Target: a DUF59 domain-containing protein from Burkholderiaceae, possibly one domain of a longer chain.

Target sequence: MSVSTEQVQQALKGVKDPNTQIDFVSSKSVRNLKVNEGDISLDIVLGYPAKSQIDLIRQLVVSTIRELPGVKNVSVAITTDIVAHAVQRGVKLLDFELTKSI

Starting binder, a nanobody: QVQLVESGGGLVQPGGRLRLSCAASGFTSRFILMQWYRQSPGTERELVAAILSKDGLTDYGDSVKGRFTISRDNAKTTVYLEMNSLKPEDTATYYCSAYARLKMYWGRGTQVTVSS

A model of the two together, with the target as the first chain:
């Protein structure tokens, strides 16, 4: 039984980042998700200056994905990218493209 | 049916210490992530501490680093918060939270009051 991209996204939607209390899908943190016969790779882009949190976030994401049946290898790369443009206008922008792709 | 029950809150003097506990009932697996949050009236809930059950990796809120310690038992169904050098600004309702089996669980909270 092969895990799907949709299953991975739903799993990550079910867990909140401790530092923001927003799940990784809704915060648009999940990037470059690739699923191939149980081999999963993705990037997690954090919108805050994470340093000591990176290892915890990586292992939280890995552990969440491994709860799905059919998962073999999981590769997660963590980066930070502080984006302030949406907040400057008093408008909270959600990346509707990423949300709709699941 | 999973329930998280916090205990150990109370009234303490500045500079004092408290130990909070959070026990899970109705759950037979260990949690992936266990956390403490706090909230004062008129403020947003903030992270106090988090611990990953498997690796023991921890994360702390900036205002409590060096004063608070999160830990868990070997069964990884109970999480603790050791609070030292307490300050009036630590006064809040403290909430336990846990993640397992694709779901987040929350306790009802325990009050900590630091007052001279």
């Amino acid at each position: 039984m092969s895990v799907s991209t949709e299953q991975v996204q739903q799993a990550l939607k079910g867990v909140k980042d401790p530092n923001t209390q927003i799940d990784f899908v809704s915060s648009k943190s999940v990037r470059n998700l690739k699923v191939n016969e149980g081999d999963i790779s993705l990037d997690i882009v954090l919108g805050y200056p994470a340093k000591s949190q990176i290892d915890l976030i990586r292992q939280l994401v890995v552990s969440t994905i491994r709860e799905l049946p059919g998962v073999k290898n999981v590769s997660v790369a963590i980066t930070t990218d502080i984006v302030a443009h949406a907040v400057q206008r008093g408008v909270k922008l959600l990346d509707f493209e990423l949300t709709k792709s699941i | 049916q999973v329930q998280l029950v916090e205990s150990g809150g109370g009234l303490v003097q500045p500079g004092g210490r408290l130990r909070l506990s959070c026990a899970a009932s109705g759950f037979t697996s260990r949690f992936i992530l266990m956390q403490w949050y706090r909230q004062s009236p008129g403020t947003e809930r903030e992270l106090v501490a988090a611990i990953l059950s498997k690796d023991g990796l921890t994360d702390y809120g900036d205002s409590v680093k060096g004063r608070f310690t999160i830990s868990r038992d070997n069964a990884k169904t109970t999480v603790y918060l050791e609070m030292n050098s307490l300050k009036p600004e630590d006064t809040a309702t403290y909430y336990c939270s846990a993640y397992a089996r694709l779901k987040m669980y929350w306790g009802r909270g325990t009050q900590v009051t630091v007052s001279s």

The structures here are computed, and so are the binding labels, which rest on interface scores from those predicted structures; nothing is measured. Numbering runs sequentially along each chain shown, not by an antibody scheme.

## Trial 1: Ile32 to Arg, Leu57 to Tyr

The first mutant changes two binder residues. Ile32, in CDR1, packs against the target's Ser63 and Glu67. Leu57, in CDR2, packs against the target's Asp55, Leu56 and Gln59.

Predicted binding change for Ile32 to Arg with Leu57 to Tyr: a large decrease. The starting design stays the best so far. The model finds no pose it can trust, so new contacts cannot be read. Arg32 could in principle pair with the negative Glu67, but it replaces a compact hydrophobic side chain with a long charged one, which may cost more than it gains. The two mutations are not separated.

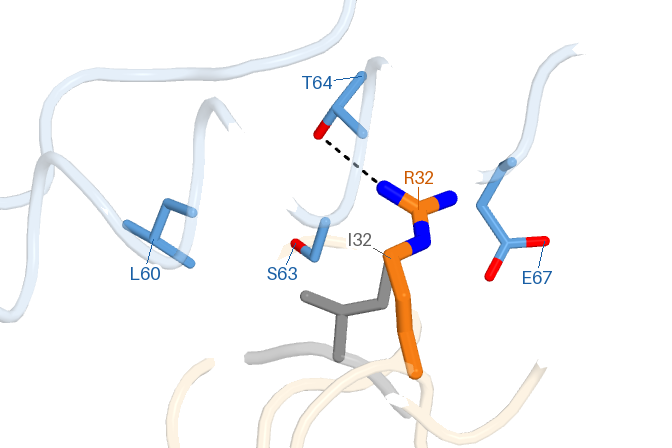
Close-up of Ile32 to Arg, with the old side chain in gray, the new one in orange and the target's Leu60, Ser63, Thr64 and Glu67 in blue. Each close-up shows one of several predicted models, with close polar atoms joined by dashes; the text goes by what most predictions agree on, which may be fewer bonds.

## Trial 2: Leu102 to Ile

Leu102 sits in CDR3 of the binder. Its side chain packs on the target's Ala11, and its backbone hydrogen-bonds to the target's Glu67.

The computed binding outlook for Leu102 to Ile is strongly negative, and the mutant is dropped. No reliable pose comes out of the prediction. Leu and Ile are both hydrophobic and equal in size, so the contacts do not explain why so small a change does so much predicted harm.

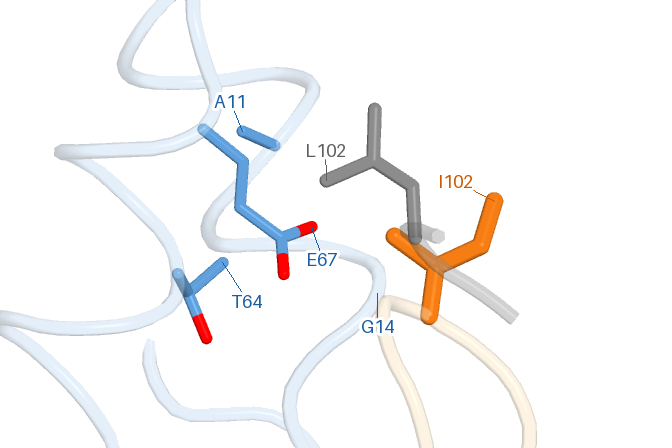
Close-up of Leu102 to Ile, with the target's Ala11, Gly14, Thr64 and Glu67.

## Trial 3: Leu52 to Glu, Asp59 to Gly

Both mutations fall in the binder's CDR2. Leu52 packs on the target's Gln59 and Leu60. Asp59 hydrogen-bonds to the target's Asn19 and packs on its Gln53.

If we introduce Leu52 to Glu and Asp59 to Gly, the prediction is that we will see much looser binding. The best design so far is unchanged. The binding pose is lost in the model. A likely reason is that Glu52 puts a charge where a hydrophobic side chain met Leu60, while Gly59 has no side chain to replace the contacts of Asp59. The trial does not say which matters more.

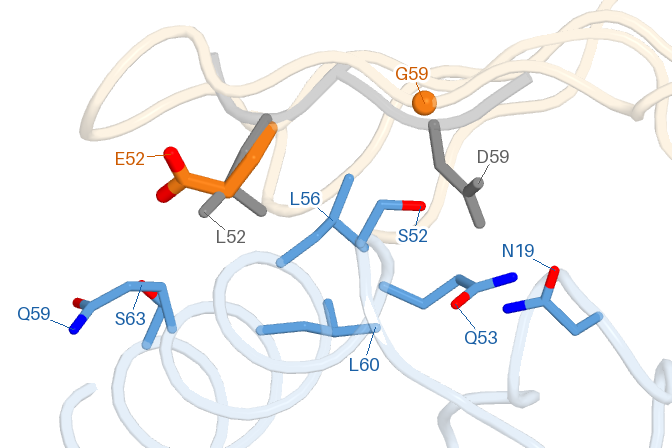
Close-up of Leu52 to Glu and Asp59 to Gly, the mutant laid onto the earlier design's pose, with the target's Asn19, Ser52, Gln53, Leu56, Gln59, Leu60 and Ser63.

## Trial 4: Leu52 to Ile, Thr58 to Arg, Leu102 to Val

This mutant carries three mutations. Leu52 packs on the target's Gln59 and Leu60. Thr58, also in CDR2, only grazes the target's Leu56. Leu102 packs on Ala11 and gives a backbone hydrogen bond to Glu67.

Predicted binding change for the three together: a large decrease. The mutant is not carried forward, and its interface cannot be modelled with confidence. One possible contribution is Arg58, which brings bulk and charge next to the hydrophobic Leu56, but nothing here isolates it from the other two.

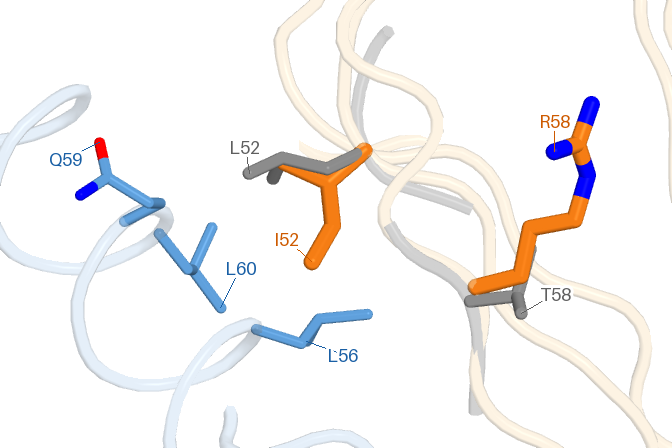
Close-up of Leu52 to Ile and Thr58 to Arg, the mutant laid onto the earlier design's pose, with the target's Leu56, Gln59 and Leu60.

## Trial 5: Ala50 to Met, Thr58 to Leu

Ala50, in CDR2 of the binder, lies lightly against the target's Pro18 and Leu56. Thr58 again has only slight contact with Leu56.

The computed binding outlook for Ala50 to Met with Thr58 to Leu is strongly negative, so the starting design remains the best. The predicted complex has no dependable arrangement. Both new side chains are larger and hydrophobic, which might seem to suit Pro18 and Leu56; perhaps there is too little room for the added bulk. The pair is tested only together.

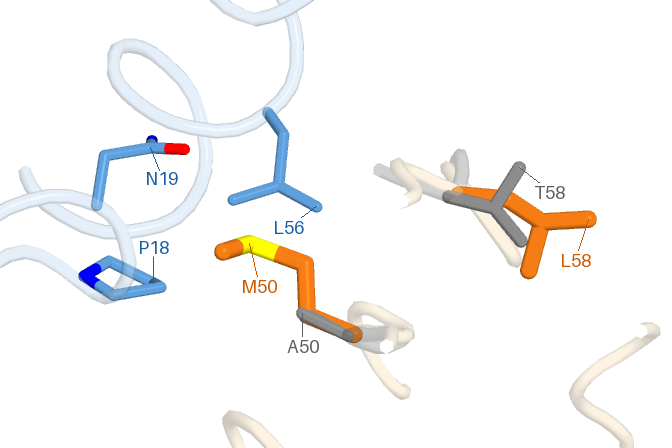
Close-up of Ala50 to Met and Thr58 to Leu, the mutant laid onto the earlier design's pose, with the target's Pro18, Asn19 and Leu56.

## Trial 6: Leu102 to Phe

The mutation returns to CDR3. Leu102 of the binder packs on the target's Ala11, with its backbone hydrogen-bonded to Glu67.

If we introduce Leu102 to Phe, the prediction is that we will see much tighter binding. This mutant becomes the best design so far. Phe102 packs on Ala11, Thr64, Glu67 and Leu68, although the backbone hydrogen bond to Glu67 is no longer seen. Elsewhere, the binder's Tyr99 gains a hydrogen bond to Thr64. The likely reason is size: the larger aromatic side chain covers more of the target than Leu does.

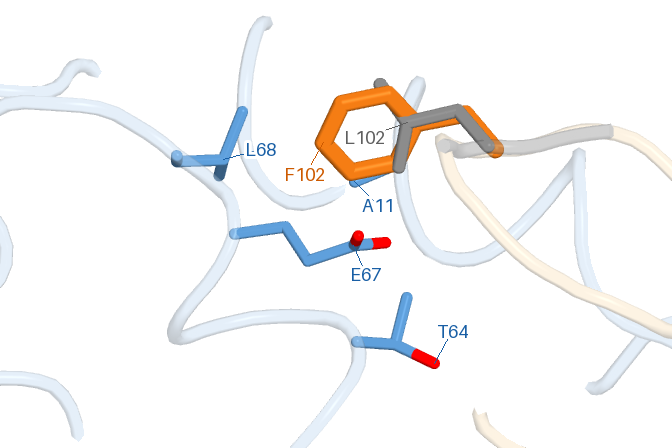
Close-up of Leu102 to Phe, with the target's Ala11, Thr64, Glu67 and Leu68.

## Trial 7: Thr58 to Ala, Arg101 to Gly

Building on Phe102, this mutant changes Thr58, which skims the target's Leu56, and Arg101 in CDR3, whose backbone hydrogen-bonds to the target's Glu67.

Predicted binding change for Thr58 to Ala with Arg101 to Gly: a clear increase. Both mutations are carried forward. Ala58 still only skims Leu56, and Gly101 holds no lasting contact. Other binder residues shift: Arg30 forms a salt bridge with Glu67, and Asp59 hydrogen-bonds to and packs on Ser52. In exchange, Asp59 leaves Gln53 and Tyr99 loses its hydrogen bond to Thr64. The gain probably comes from this rearrangement rather than from the new side chains, and neither mutation can be credited alone.

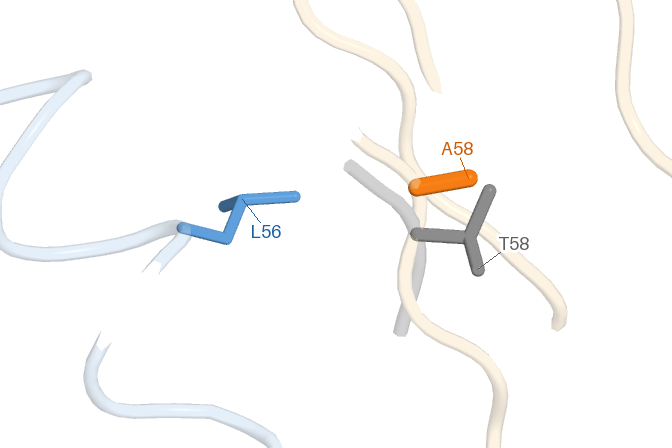
Close-up of Thr58 to Ala, with the target's Leu56.

## Trial 8: Leu57 to Ile, Tyr99 to Leu

Leu57 now packs on the target's Asp55 and Leu56. Tyr99, in CDR3, packs on the target's Gly14, Val15 and Thr64.

The computed binding outlook for Leu57 to Ile with Tyr99 to Leu is strongly negative, and the best design so far stands. The model cannot place the mutant with confidence. Leu99 is hydrophobic but lacks the aromatic ring of Tyr, which may leave Gly14 and Val15 poorly covered. Ile57 could also contribute.

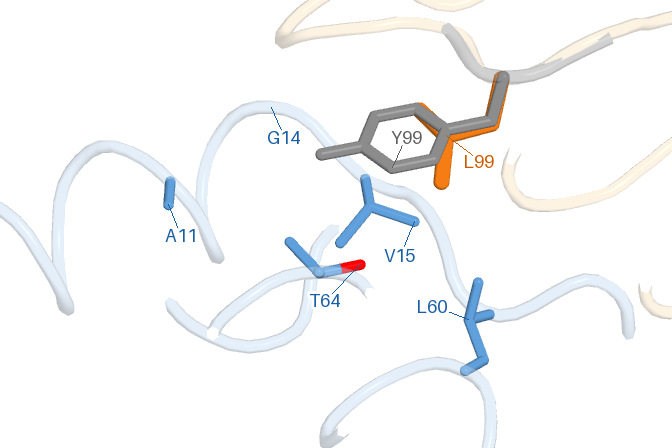
Close-up of Tyr99 to Leu, the mutant laid onto the earlier design's pose, with the target's Ala11, Gly14, Val15, Leu60 and Thr64.

## Trial 9: Ser53 to Val

Ser53 lies in the binder's CDR2 and has no steady contact with the target.

If we introduce Ser53 to Val, the prediction is that we will see steady binding, about the same as before. The mutant is not adopted. Val53 makes no steady contact either, which probably explains the small effect. The salt bridge between the binder's Arg30 and the target's Glu67 disappears in this model, yet the predicted binding hardly moves.

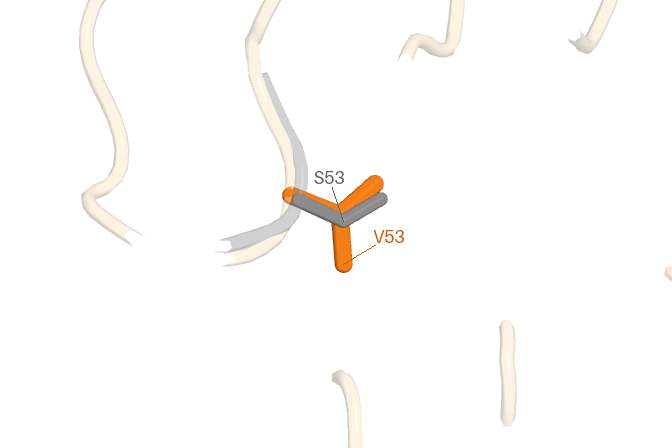
Close-up of Ser53 to Val, where no target residue is close enough to be drawn.

## Trial 10: Leu33 to Ile, Leu57 to Phe, Tyr99 to Phe

Leu33, in CDR1 of the binder, packs on the target's Leu60. Leu57 packs on Asp55 and Leu56, and Tyr99 on Gly14, Val15 and Thr64.

Predicted binding change for the three together: a large decrease. The best design so far keeps all three original residues. No trustworthy pose is found. Every new side chain is hydrophobic, and Phe99 even keeps an aromatic ring, so broad chemical similarity is not enough here. The contacts do not show which mutation does the damage.

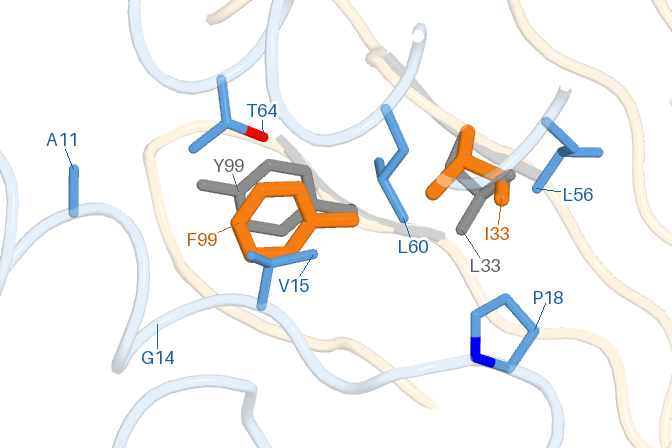
Close-up of Tyr99 to Phe and Leu33 to Ile, the mutant laid onto the earlier design's pose, with the target's Ala11, Gly14, Val15, Pro18, Leu56, Leu60 and Thr64.

## Trial 11: Arg30 to Ser, Asp55 to Asn, Ala100 to Gly

Arg30, in the binder's CDR1, forms the salt bridge with the target's Glu67. The binder's own Asp55, in CDR2, and Ala100, in CDR3, have no steady contact with the target.

The computed binding outlook for these three mutations is clearly positive, and the mutant becomes the best design so far. Ser30 and Gly100 each brush against Glu67, and Asn55 hydrogen-bonds to the target's Gln59. Leu33 now also packs on Leu56, while Tyr99 adds packing on Leu60 and regains its hydrogen bond to Thr64. These new contacts plausibly outweigh the lost salt bridge, but the share of each mutation is unknown.

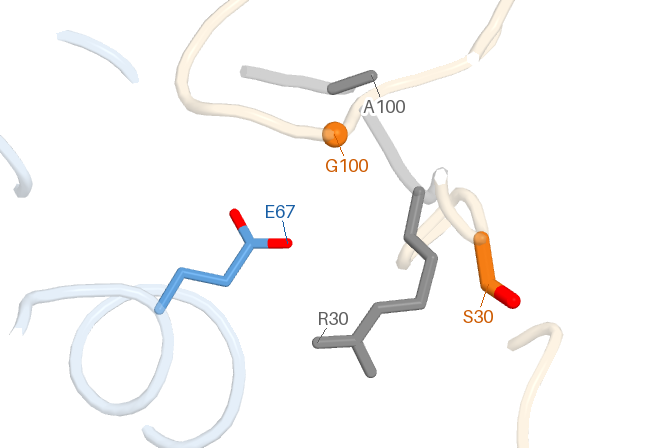
Close-up of Arg30 to Ser and Ala100 to Gly, with the target's Glu67.

## Trial 12: Tyr99 to Lys

Tyr99 of the binder now packs on the target's Gly14, Val15, Leu60 and Thr64, and hydrogen-bonds to Thr64.

If we introduce Tyr99 to Lys, the prediction is that we will see much looser binding. Tyr99 stays. The model gives no believable pose. With a single mutation, the predicted loss belongs to this position: Lys is charged and has no aromatic ring, a likely poor match for Val15 and Leu60.

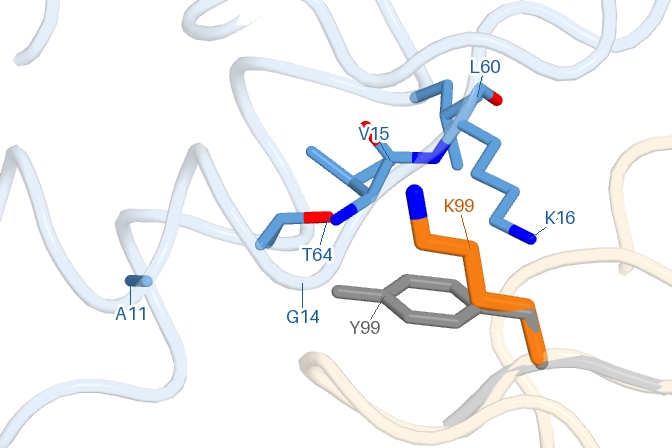
Close-up of Tyr99 to Lys, the mutant laid onto the earlier design's pose, with the target's Ala11, Gly14, Val15, Lys16, Leu60 and Thr64.

## Trial 13: Leu52 to Phe, Tyr99 to Asn

Leu52 packs on the target's Gln59 in the best design so far. Tyr99 keeps its packing on Gly14, Val15, Leu60 and Thr64 and its hydrogen bond to Thr64.

Predicted binding change for Leu52 to Phe with Tyr99 to Asn: a large decrease. Neither mutation is kept, and the docked arrangement is no longer defined. Asn99 is small and polar, so it probably cannot replace the broad packing of Tyr. What Phe52 does by itself remains open.

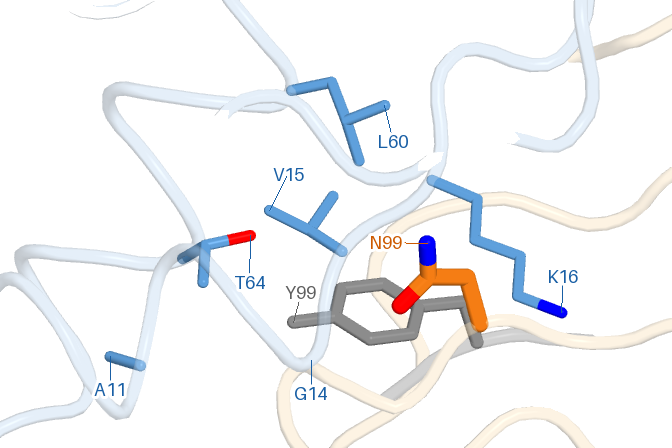
Close-up of Tyr99 to Asn, the mutant laid onto the earlier design's pose, with the target's Ala11, Gly14, Val15, Lys16, Leu60 and Thr64.

## Trial 14: Gln35 to Arg, Asp59 to Ser, Phe102 to Thr

Gln35, in CDR1 of the binder, makes only light contact with the target's Pro18. Asp59 hydrogen-bonds to and packs on Ser52. Phe102 packs on Ala11, Thr64, Glu67 and Leu68.

The computed binding outlook for this triple mutant is strongly negative, and the best design so far is retained. The prediction settles on no clear pose. Thr102 is much smaller than Phe and partly polar, so lost packing is a reasonable suspect, though the other two mutations are not ruled out.

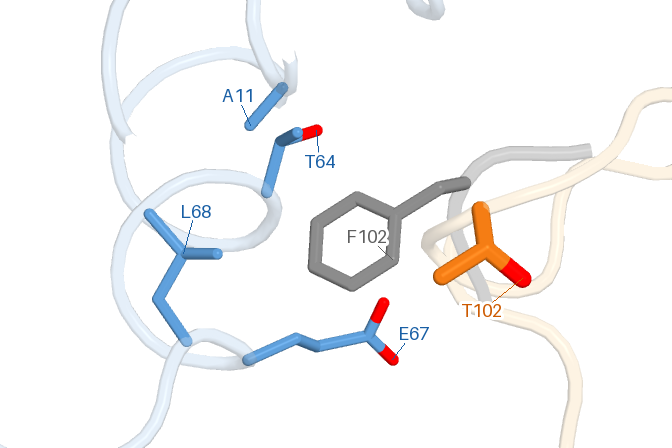
Close-up of Phe102 to Thr, the mutant laid onto the earlier design's pose, with the target's Ala11, Thr64, Glu67 and Leu68.

## Trial 15: Tyr99 to His

Tyr99 is changed alone again, starting from the same packing on the target's Gly14, Val15, Leu60 and Thr64 and the same hydrogen bond to Thr64.

If we introduce Tyr99 to His, the prediction is that we will see much looser binding. The mutant is set aside. Here the new contacts can be read: His99 packs on Val15 and Leu60, and its side chain hydrogen-bonds to the backbone of the target's Lys16. Contact with Gly14 and Thr64 is gone, although the binder's Ile32 now packs on Thr64. His has an aromatic ring, but a smaller and more polar side chain, which may explain the reduced packing.

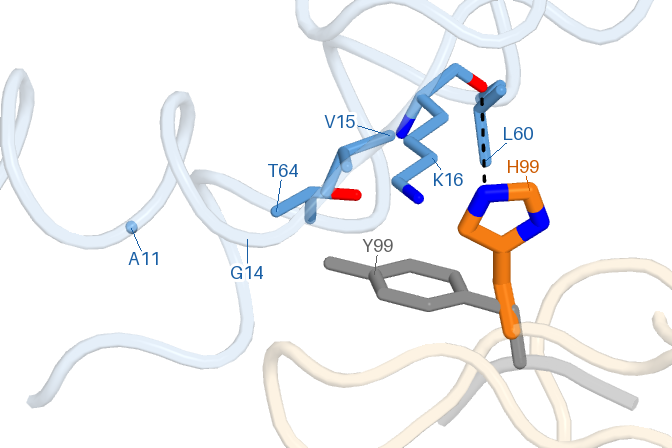
Close-up of Tyr99 to His, with the target's Ala11, Gly14, Val15, Lys16, Leu60 and Thr64.

## Trial 16: Ile32 to Thr, Tyr99 to Thr

Ile32 packs on the target's Ser63 and Glu67. Tyr99 covers Gly14, Val15, Leu60 and Thr64 and hydrogen-bonds to Thr64.

Predicted binding change for Ile32 to Thr with Tyr99 to Thr: a large decrease. Both original residues remain. The modelled interface is too uncertain to read. Thr is more polar than Ile and much smaller than Tyr, so both sites probably lose hydrophobic cover, in proportions this trial cannot show.

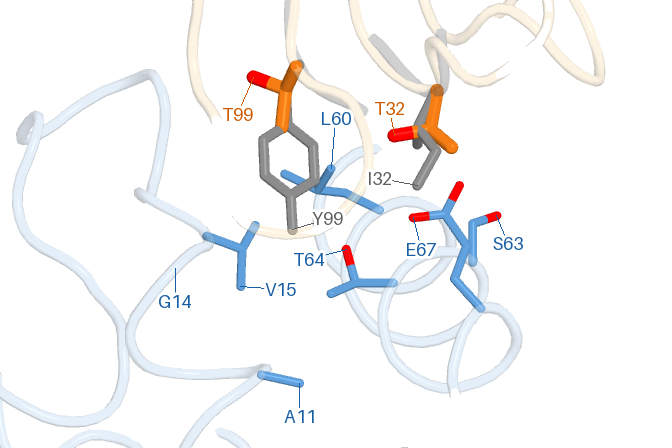
Close-up of Tyr99 to Thr and Ile32 to Thr, the mutant laid onto the earlier design's pose, with the target's Ala11, Gly14, Val15, Leu60, Ser63, Thr64 and Glu67.

## Trial 17: Asp59 to His, Phe102 to Thr

Asp59 hydrogen-bonds to and packs on the target's Ser52. Phe102 packs on Ala11, Thr64, Glu67 and Leu68.

The computed binding outlook for Asp59 to His with Phe102 to Thr is strongly negative, and the best design so far does not change. Once more, no pose can be relied on. Thr102 again gives up the large aromatic side chain, a probable cost, while His59 removes a negative charge with an effect that is not isolated.

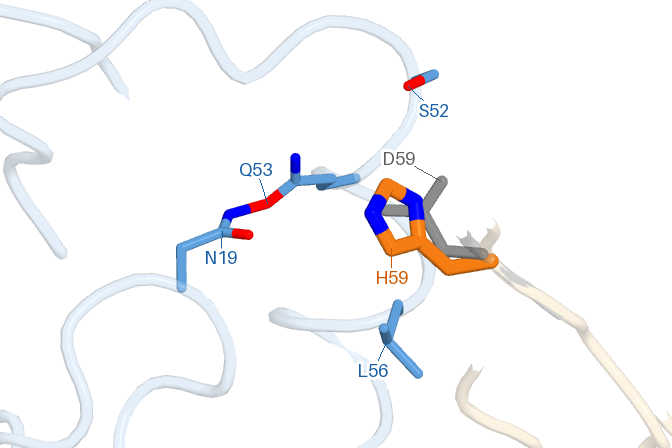
Close-up of Asp59 to His, with the target's Asn19, Ser52, Gln53 and Leu56.

## Trial 18: Ile32 to Pro

Ile32 of the binder, packed on the target's Ser63 and Glu67, is changed alone.

If we introduce Ile32 to Pro, the prediction is that we will see much looser binding. Ile32 is kept. The mutant has no confidently predicted pose. Pro is nonpolar too, so polarity is not the issue; its rigid ring may disturb the CDR1 loop.

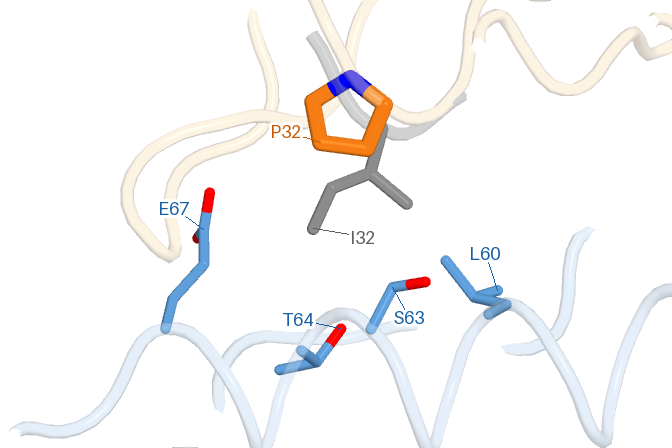
Close-up of Ile32 to Pro, the mutant laid onto the earlier design's pose, with the target's Leu60, Ser63, Thr64 and Glu67.

## The overall best design

The best design overall is the mutant from Trial 11. It carries Arg30 to Ser, Asp55 to Asn, Thr58 to Ala, Ala100 to Gly, Arg101 to Gly and Leu102 to Phe, and is predicted to bind much better than the starting design.

Final binder sequence: QVQLVESGGGLVQPGGRLRLSCAASGFTSSFILMQWYRQSPGTERELVAAILSKNGLADYGDSVKGRFTISRDNAKTTVYLEMNSLKPEDTATYYCSAYGGFKMYWGRGTQVTVSS

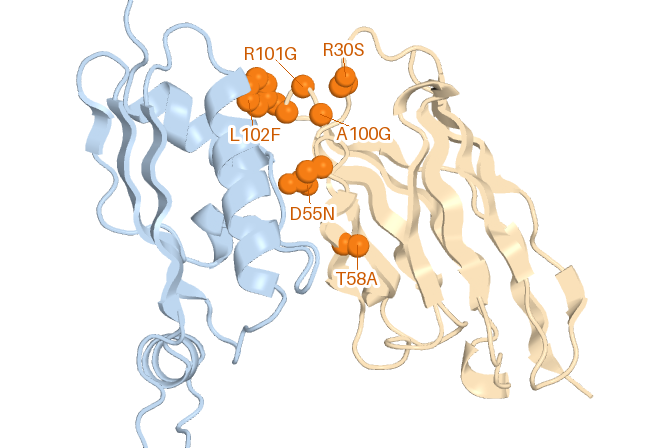
The whole final complex, with the target in pale blue, the binder in pale orange and the side chains that differ from the start as orange spheres.

## What this target wants from a binder

The predictions favor a large aromatic side chain at binder position 102, against the target's Ala11, Thr64, Glu67 and Leu68. Phe is the only replacement there predicted to help. Ile alone is predicted to do much worse than Leu, and mutants with Val or Thr also fall, though in company with other mutations.

They favor Tyr at position 99, where it packs on Gly14, Val15, Leu60 and Thr64. Lys and His each fail alone in the predictions. Leu, Phe, Asn and Thr appear only in failing combinations, so the case against them is weaker.

Position 32 favors Ile against Ser63 and Glu67. Pro alone is predicted to be harmful; Arg and Thr are tested only with other mutations. Leu33, Leu52 and Leu57 supply hydrophobic packing around Leu56, Gln59 and Leu60, and every mutant that changes them is predicted to be much worse, but never through a single mutation. Asp59, which bonds to Ser52 in the final model, deserves the same cautious protection.

At the edges, small or neutral polar residues are compatible with better predicted binding: Ser30, Asn55, Ala58, Gly100 and Gly101 all arrive in improved mutants, with their separate effects unknown. The salt bridge from Arg30 to Glu67 appears dispensable. What to avoid, on these predictions, is charge or lost bulk at the packed center, and the assumption that a chemically similar residue will fit.